Side-chain requirements for a minibinder against a sigma-70 family factor

A phenylalanine projects from a helix of the target, a sigma-70 family RNA polymerase sigma factor, and meets both of the helices with which an 84-residue minibinder approaches it. Other phenylalanines lie around it, and a loop and several charged side chains border the patch. Nothing here was measured in an experiment: the structures and the effects on binding are all computed predictions.

Target sequence: MASVTEEPEAGVDSLPIDVELISGITDDVLKMELSTSTREDIDFKTTRGIGFLRLLLAEELGANDDDDVMDLFHQAYKLLDLTSRPGRQTPSFTAFFFMREVANLTRRLMWVYVERNGGALQ

Starting binder sequence: GYEERMRAFIREYMSEARPQIFGFIKAKKAENPGMTDEQYDALVNNSVGKLEDFMKMIQPPEFNDLIKELIDDLAADLKGRKNE

Predicted complex (target, then binder):
């Protein structure tokens, strides 16, 4: 069971992952500079990155059979579970580095997704 | 294994954070042309301290010694760069 829409939808219990979109947005994040970034852009990119991270965590990536993937899942869930996630009182300095960590984990999980699904799409 | 991969990740994150912290500090110094060496060192310490707090918040505590080591190295490096 698989399906594709303009927004990902559940097909085989997961929506297609837009690797080009995720790669582009996370690349933009990793090129951002602490000294010139606005808080609004940081918060926007963080919210989008969290969405991508959750989509990738919902995919079948073989975490139970691969210690490296299991480690990534643990790191991602810890990051998503933090009660001290950036809020209005969080300094922009801290929010910036949180944004980058979300992007880094998203890209690492995206790589796992591509590796596991790229062979089927070749 | 796990420990080696986590240490590599932490080192990479710190390496990528270095230019961001340095750029931030240079921008602050440019905004305050009269900044003394003591004020510069305090800015470095405060900035890397915030990064240390963030890293210790997101990483397992067994890596706190590595984080501190890397933060101390970063602080020393940035203090040596005050004329750049």
């Amino acid at each position: 069971m698989a399906s594709v829409t303009e927004e990902p939808e559940a097909g085989v219990d997961s929506l297609p992952i837009d690797v080009e979109l995720i790669s582009g947005i996370t690349d933009d994040v990793l090129k951002m500079e602490l000294s010139t970034s606005t808080r609004e852009d940081i918060d926007f990119k963080t919210t989008r990155g969290i969405g991508f991270l959750r989509l990738l965590l919902a995919e079948e990536l073989g975490a139970n059979d691969d210690d490296d993937v299991m480690d990534l899942f643990h790191q991602a869930y810890k990051l998503l579970d933090l009660t001290s996630r950036p809020g209005r009182q969080t300094p922009s300095f801290t929010a910036f580095f949180f944004m980058r960590e979300v992007a880094n984990l998203t890209r690492r999980l995206m790589w796992v997704y591509v590796e596991r699904n790229g062979g089927a799409l070749q | 294994g796990y420990e080696e991969r986590m240490r590599a990740f932490i080192r990479e994150y710190m390496s990528e954070a270095r230019p961001q912290i340095f750029g931030f500090i240079k921008a602050k110094k440019a905004e305050n042309p009269g900044m003394t060496d003591e004020q510069y060192d305090a800015l470095v310490n405060n900035s890397v301290g915030k990064l240390e707090d963030f890293m210790k918040m997101i990483q397992p505590p067994e890596f706190n010694d590595l984080i501190k080591e890397l933060i101390d190295d970063l602080a020393a490096d940035l203090k040596g760069r005050k004329n750049e």

This central residue, target Phe97, touches Tyr13, Ala17 and Ile21 on the binder's first helix and Leu51 and Phe54 on its second. Each variant is made from, and compared with, the best design up to that point, called the template.

(1) Gln20Lys replaces a first-helix glutamine that hydrogen-bonds to the backbone of target Met32 and Leu34 and rests against Phe96. The mutation is predicted to be affinity-reducing, and the template stands. The variant cannot be placed reliably on the target. An amide can both donate and accept hydrogen bonds, whereas lysine only donates, so it probably matches the loop backbone less well.

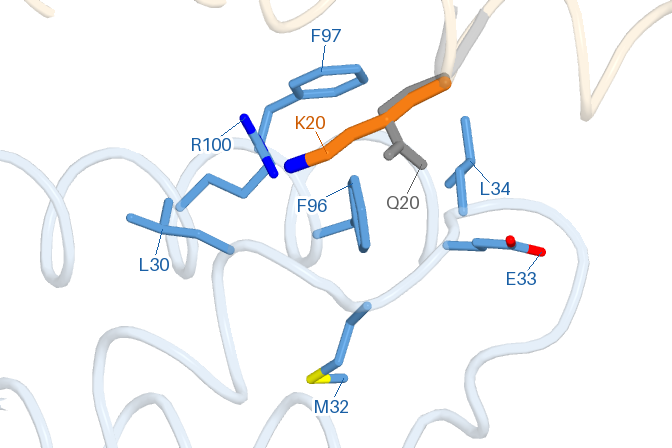
Gln20Lys, overlaid on the template's pose near target Met32, Leu34 and Phe96, with the old side chain in gray, the new one in orange and the target's residues in blue. The close-ups each come from a single predicted structure, whose polar contacts are dashed; a bond that most other predictions lack is treated as absent in the text.

(2) Gln20Tyr exchanges the same loop-binding amide for an aromatic ring. Versus the template, this variant is predicted to be much the weaker binder, and it is set aside. No dependable model of the complex emerges, but tyrosine is plausibly too large and rigid to reproduce the glutamine's hydrogen bonds.

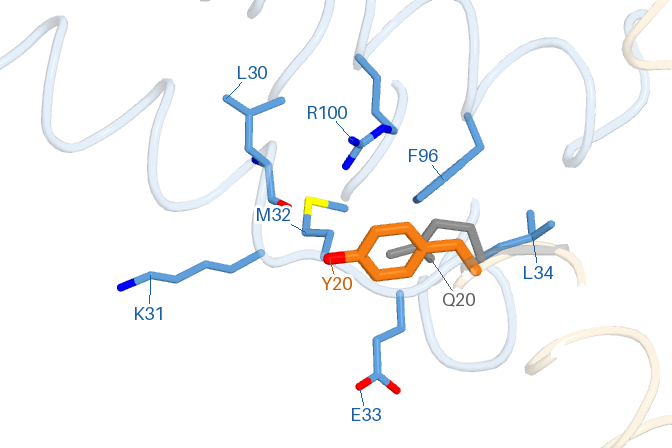
Gln20Tyr, superimposed on the template's pose, with target Met32, Glu33, Leu34 and Phe96.

(3) Ile21Lys alters the next binder residue, which lies against target Phe93 and Phe97. The variant is expected to bind far less avidly than the template and is not kept. Its position on the target is uncertain. The likely cost is burial of a charge between aromatic rings, where it would lose water without gaining a counter-charge.

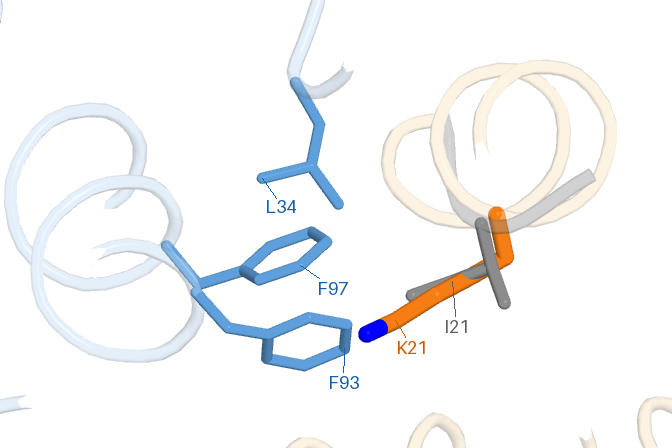
Ile21Lys, laid onto the template's pose beside target Leu34, Phe93 and Phe97.

(4) Met6Glu+Phe54Tyr changes a first-helix methionine that grazes target Gln75 and a second-helix ring that contacts target Phe97 and Phe98. Set against the template, the computed affinity comes out behind, and neither mutation is retained. The new contacts cannot be assigned with confidence. A hydroxyl may be unwelcome in the aromatic patch, although the added glutamate could equally be responsible.

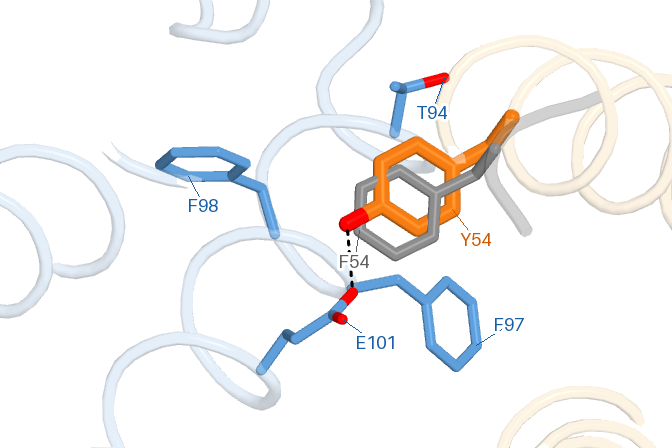
Phe54Tyr among target Thr94, Phe97, Phe98 and Glu101.

(5) Lys50Tyr replaces a second-helix lysine that leans on target Phe93. Under this mutation the predicted affinity hardly moves, so the template is unchanged. The tyrosine keeps the Phe93 contact and also reaches Pro91 in a target loop, which suggests that a wider contact is not in itself an advantage.

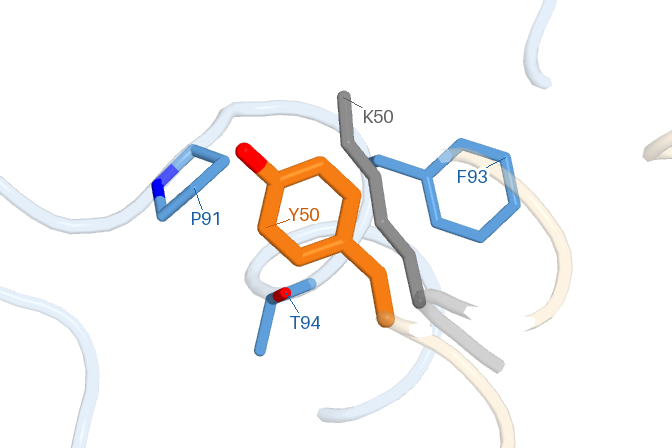
Lys50Tyr with target Pro91, Phe93 and Thr94.

(6) Phe9Leu puts a smaller, aliphatic side chain in place of a first-helix ring that lies against target Arg108. The prediction classes it as affinity-enhancing, and the variant becomes the template. Leucine touches the same arginine, so the contacts do not explain the gain. Its greater preference for helices may contribute.

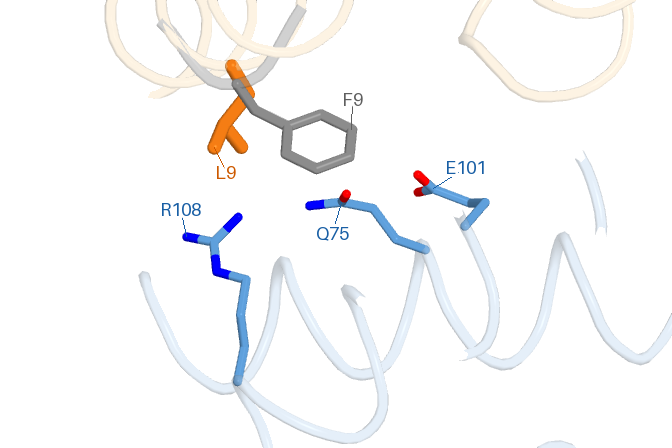
Phe9Leu near target Gln75, Glu101 and Arg108.

(7) Phe24Ile makes a similar exchange farther along the first helix, where the ring contacts target Leu34 and Phe93. Versus the template, the variant is modelled as a far weaker binder, and Phe24 stays. No trustworthy bound arrangement is obtained. The shorter, branched isoleucine probably cannot span the gap between the target's loop and its aromatic helix.

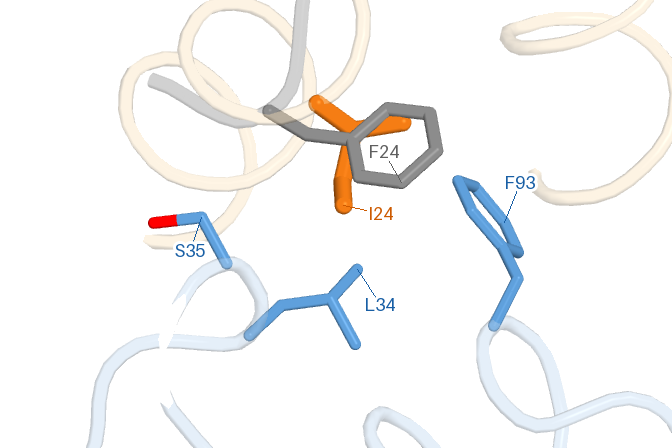
Phe24Ile beside target Leu34, Ser35 and Phe93.

(8) Leu9Val+Glu16Tyr shortens the residue facing target Arg108 and replaces a first-helix glutamate that, in this template, only brushes target Arg100 and Asn104. The variant is expected to bind much less avidly and is discarded. Its binding geometry is unresolved. Valine suits a helix less well than leucine, and tyrosine removes a negative charge near Arg100, but the two effects cannot be separated.

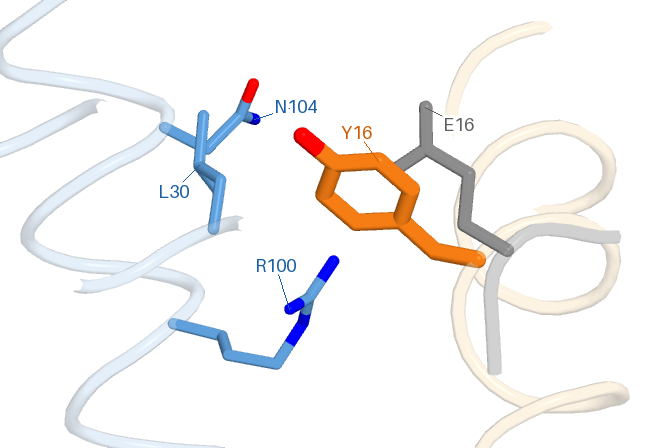
Glu16Tyr with target Leu30, Arg100 and Asn104.

(9) Ile21Asp introduces a short acidic side chain where isoleucine meets target Phe93 and Phe97. Its predicted affinity comes out far behind that of the template, which is retained. The complex cannot be modelled with confidence. Taken with the lysine variant, the result suggests that this hydrophobic site rejects charge of either sign.

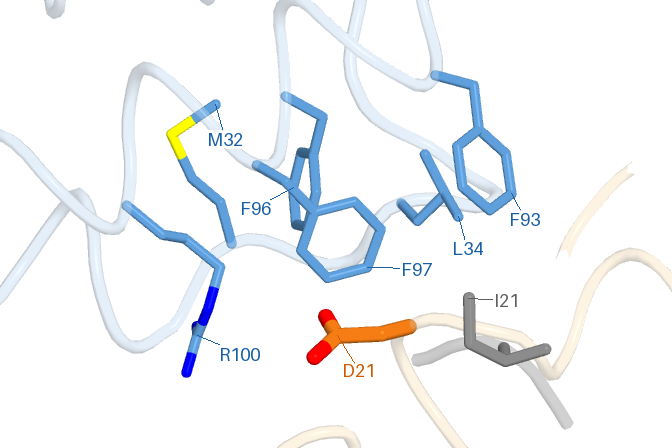
Ile21Asp, overlaid on the template's pose near target Phe93, Phe96 and Phe97.

(10) Met57Ile changes a residue late in the second helix that contacts target Leu82. Under this mutation the computed affinity moves downward, and the variant is dropped. Isoleucine still meets Leu82, and its backbone gains a hydrogen bond to target Lys78, so the contacts offer no clear cause. Branching close to the backbone may be awkward in this part of the helix.

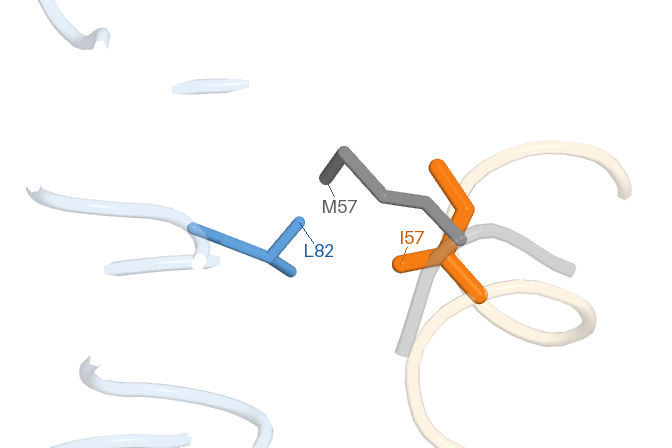
Met57Ile beside target Leu82.

(11) Lys50Leu removes the charge from the side chain resting on target Phe93. The mutation is predicted to enhance affinity and joins Phe9Leu in the template. Leucine keeps the same partner, presumably offering the ring a nonpolar surface with no charge to accommodate. Since tyrosine brings no gain here, aliphatic shape or helix preference may matter as well as the loss of charge.

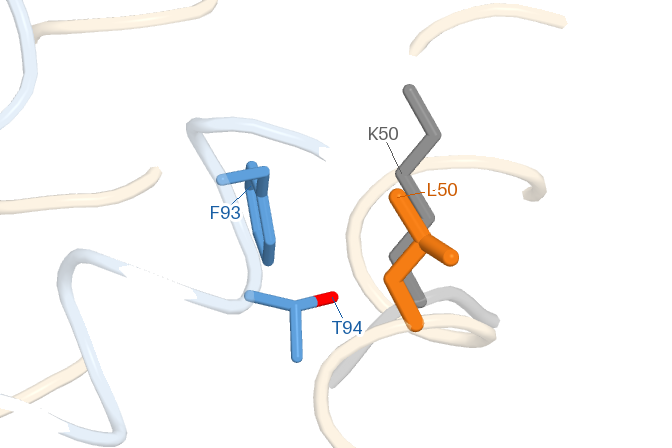
Lys50Leu with target Phe93 and Thr94.

(12) Gln20Tyr is now made in the updated template, where the glutamine bonds to the backbone of target Met32 and Leu34 and touches Glu33 and Phe96. The variant is predicted to be by far the weaker binder of the two and is not adopted. Tyrosine bonds instead to the backbone of target Leu30 and lies against Glu33, Phe96 and Arg100. Elsewhere, binder Tyr2 loses its contact with target Asp71, binder Tyr13 its hydrogen bond to the Phe97 backbone, and binder Glu16 the salt bridge it makes with Arg100 in this template. The ring thus appears to disturb the interface well beyond its own position.

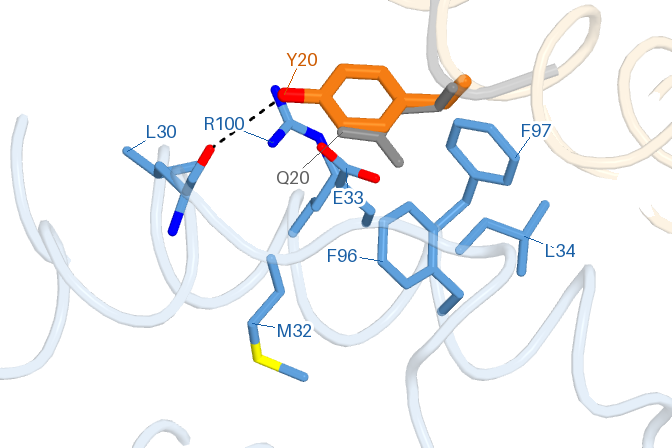
Gln20Tyr among target Leu30, Met32, Glu33, Leu34, Phe96 and Arg100.

(13) Ile21Val trims one carbon from the side chain facing target Phe93 and Phe97. The variant is expected to bind more avidly than the template and takes its place. Valine keeps both aromatic partners. On the second helix, Leu50 now reaches target Pro91, Leu51 reaches target Phe93, and Met57 shifts from target Leu82 to Ser84. A smaller residue that remains nonpolar, unlike lysine or aspartate, may let that helix settle more snugly.

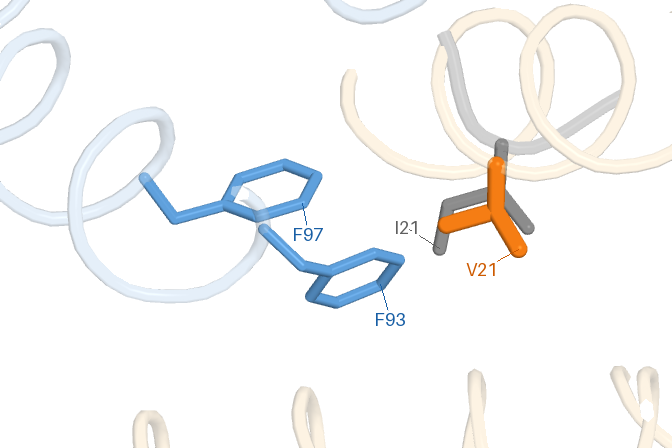
Ile21Val against target Phe93 and Phe97.

(14) Tyr13Arg+Met57Ser replaces a tyrosine that bonds to the backbone of target Phe97 and contacts Phe97 and Glu101, together with the methionine beside target Ser84. The modelled affinity comes out ahead of the template's, and both mutations are carried forward. Arg13 forms a salt bridge with Glu101 and lies along both that residue and target Asn104. Ser57 makes only glancing contact with target Lys78 and Ser84, and binder Glu16 loses its salt bridge to Arg100. The new charge pair is a plausible source of the gain, although this variant alone cannot apportion the credit.

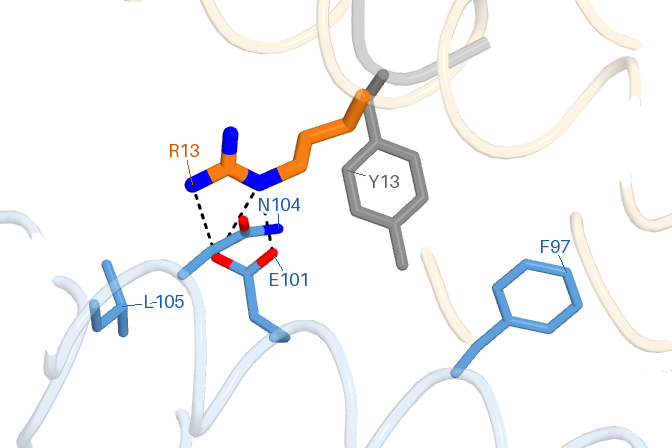
Tyr13Arg with target Phe97, Glu101, Asn104 and Leu105.

(15) Ser57Met restores methionine where serine only skims target Lys78 and Ser84. Under this reversal the predicted affinity stays about level, and the template keeps its serine. Methionine once more contacts target Leu82, to no evident benefit. Because the two residues perform alike when Arg13 is present, the preceding gain probably belongs to Tyr13Arg.

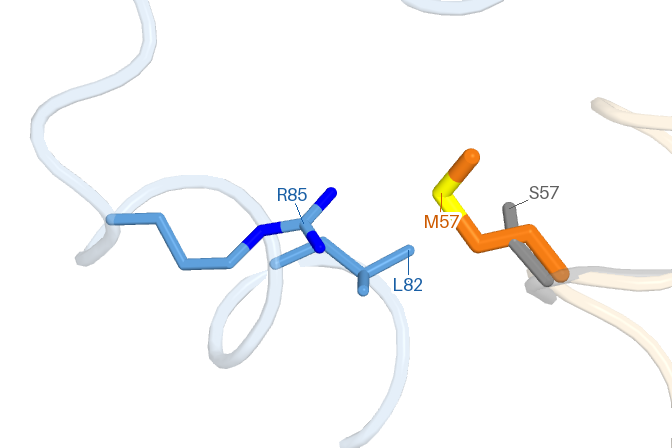
Ser57Met near target Leu82 and Arg85.

(16) Gln59Tyr alters a binder loop residue in marginal contact with target Lys78. The prediction classes it as affinity-neutral, and it is not taken up. Tyrosine makes only a faint contact of its own, with target Glu101, so the position seems too peripheral for this exchange to matter.

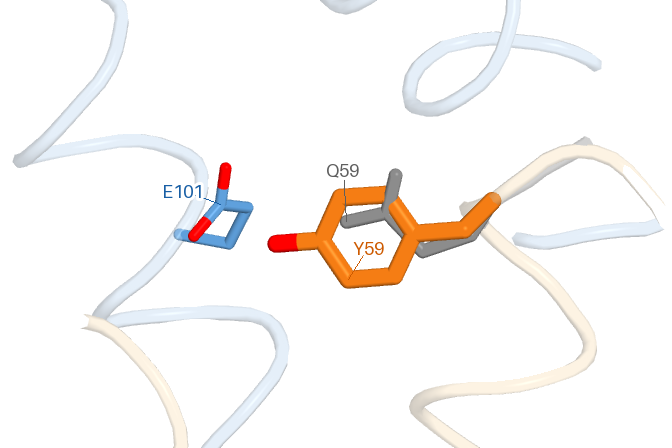
Gln59Tyr beside target Glu101.

The best design overall is variant 14, which carries Phe9Leu+Tyr13Arg+Ile21Val+Lys50Leu+Met57Ser. It is predicted to bind far better than the starting design, and its interface is modelled with confidence.

Final binder sequence: GYEERMRALIRERMSEARPQVFGFIKAKKAENPGMTDEQYDALVNNSVGLLEDFMKSIQPPEFNDLIKELIDDLAADLKGRKNE

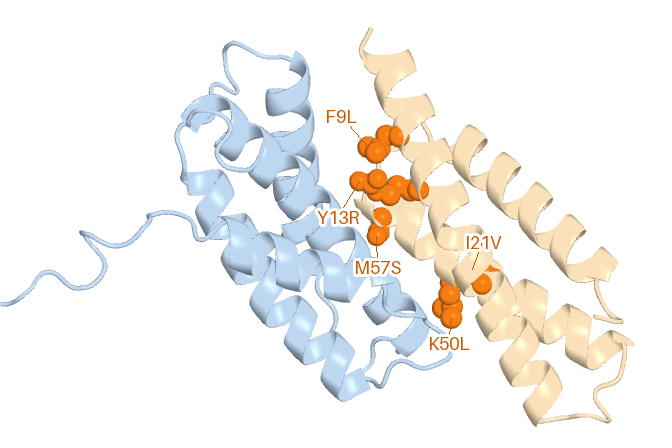
The whole final complex, with the target in pale blue, the binder in pale orange and the side chains that differ from the start as orange spheres.

The predictions favor a binder that covers target Phe93, Phe97 and Phe98 with closely fitted nonpolar side chains. Ala17, Val21 and Phe24 provide these on the first helix, and Leu50, Leu51 and Phe54 on the second, although the roles of Ala17 and Leu51 rest on modelled contacts alone. The preferred size differs from place to place: valine is favored over isoleucine at position 21, phenylalanine over isoleucine at 24, and leucine over lysine or tyrosine at 50. Outside the patch, leucine is preferred to phenylalanine at position 9, opposite target Arg108.

Around this core, the predictions favor polar groups matched to particular partners, above all Gln20 for the backbone of target Met32 and Leu34, and Arg13 for target Glu101. The final model also has binder Arg5 forming salt bridges with target Asp68 and Asp71, and binder Glu16 hydrogen-bonding to target Asn104. At the periphery, position 57 accepts serine or methionine, and position 59 glutamine or tyrosine. The models argue against charge at position 21, lysine or tyrosine at 20, and isoleucine at 24 or 57, while Met6Glu+Phe54Tyr and Leu9Val+Glu16Tyr are disfavored as pairs whose individual effects remain unknown.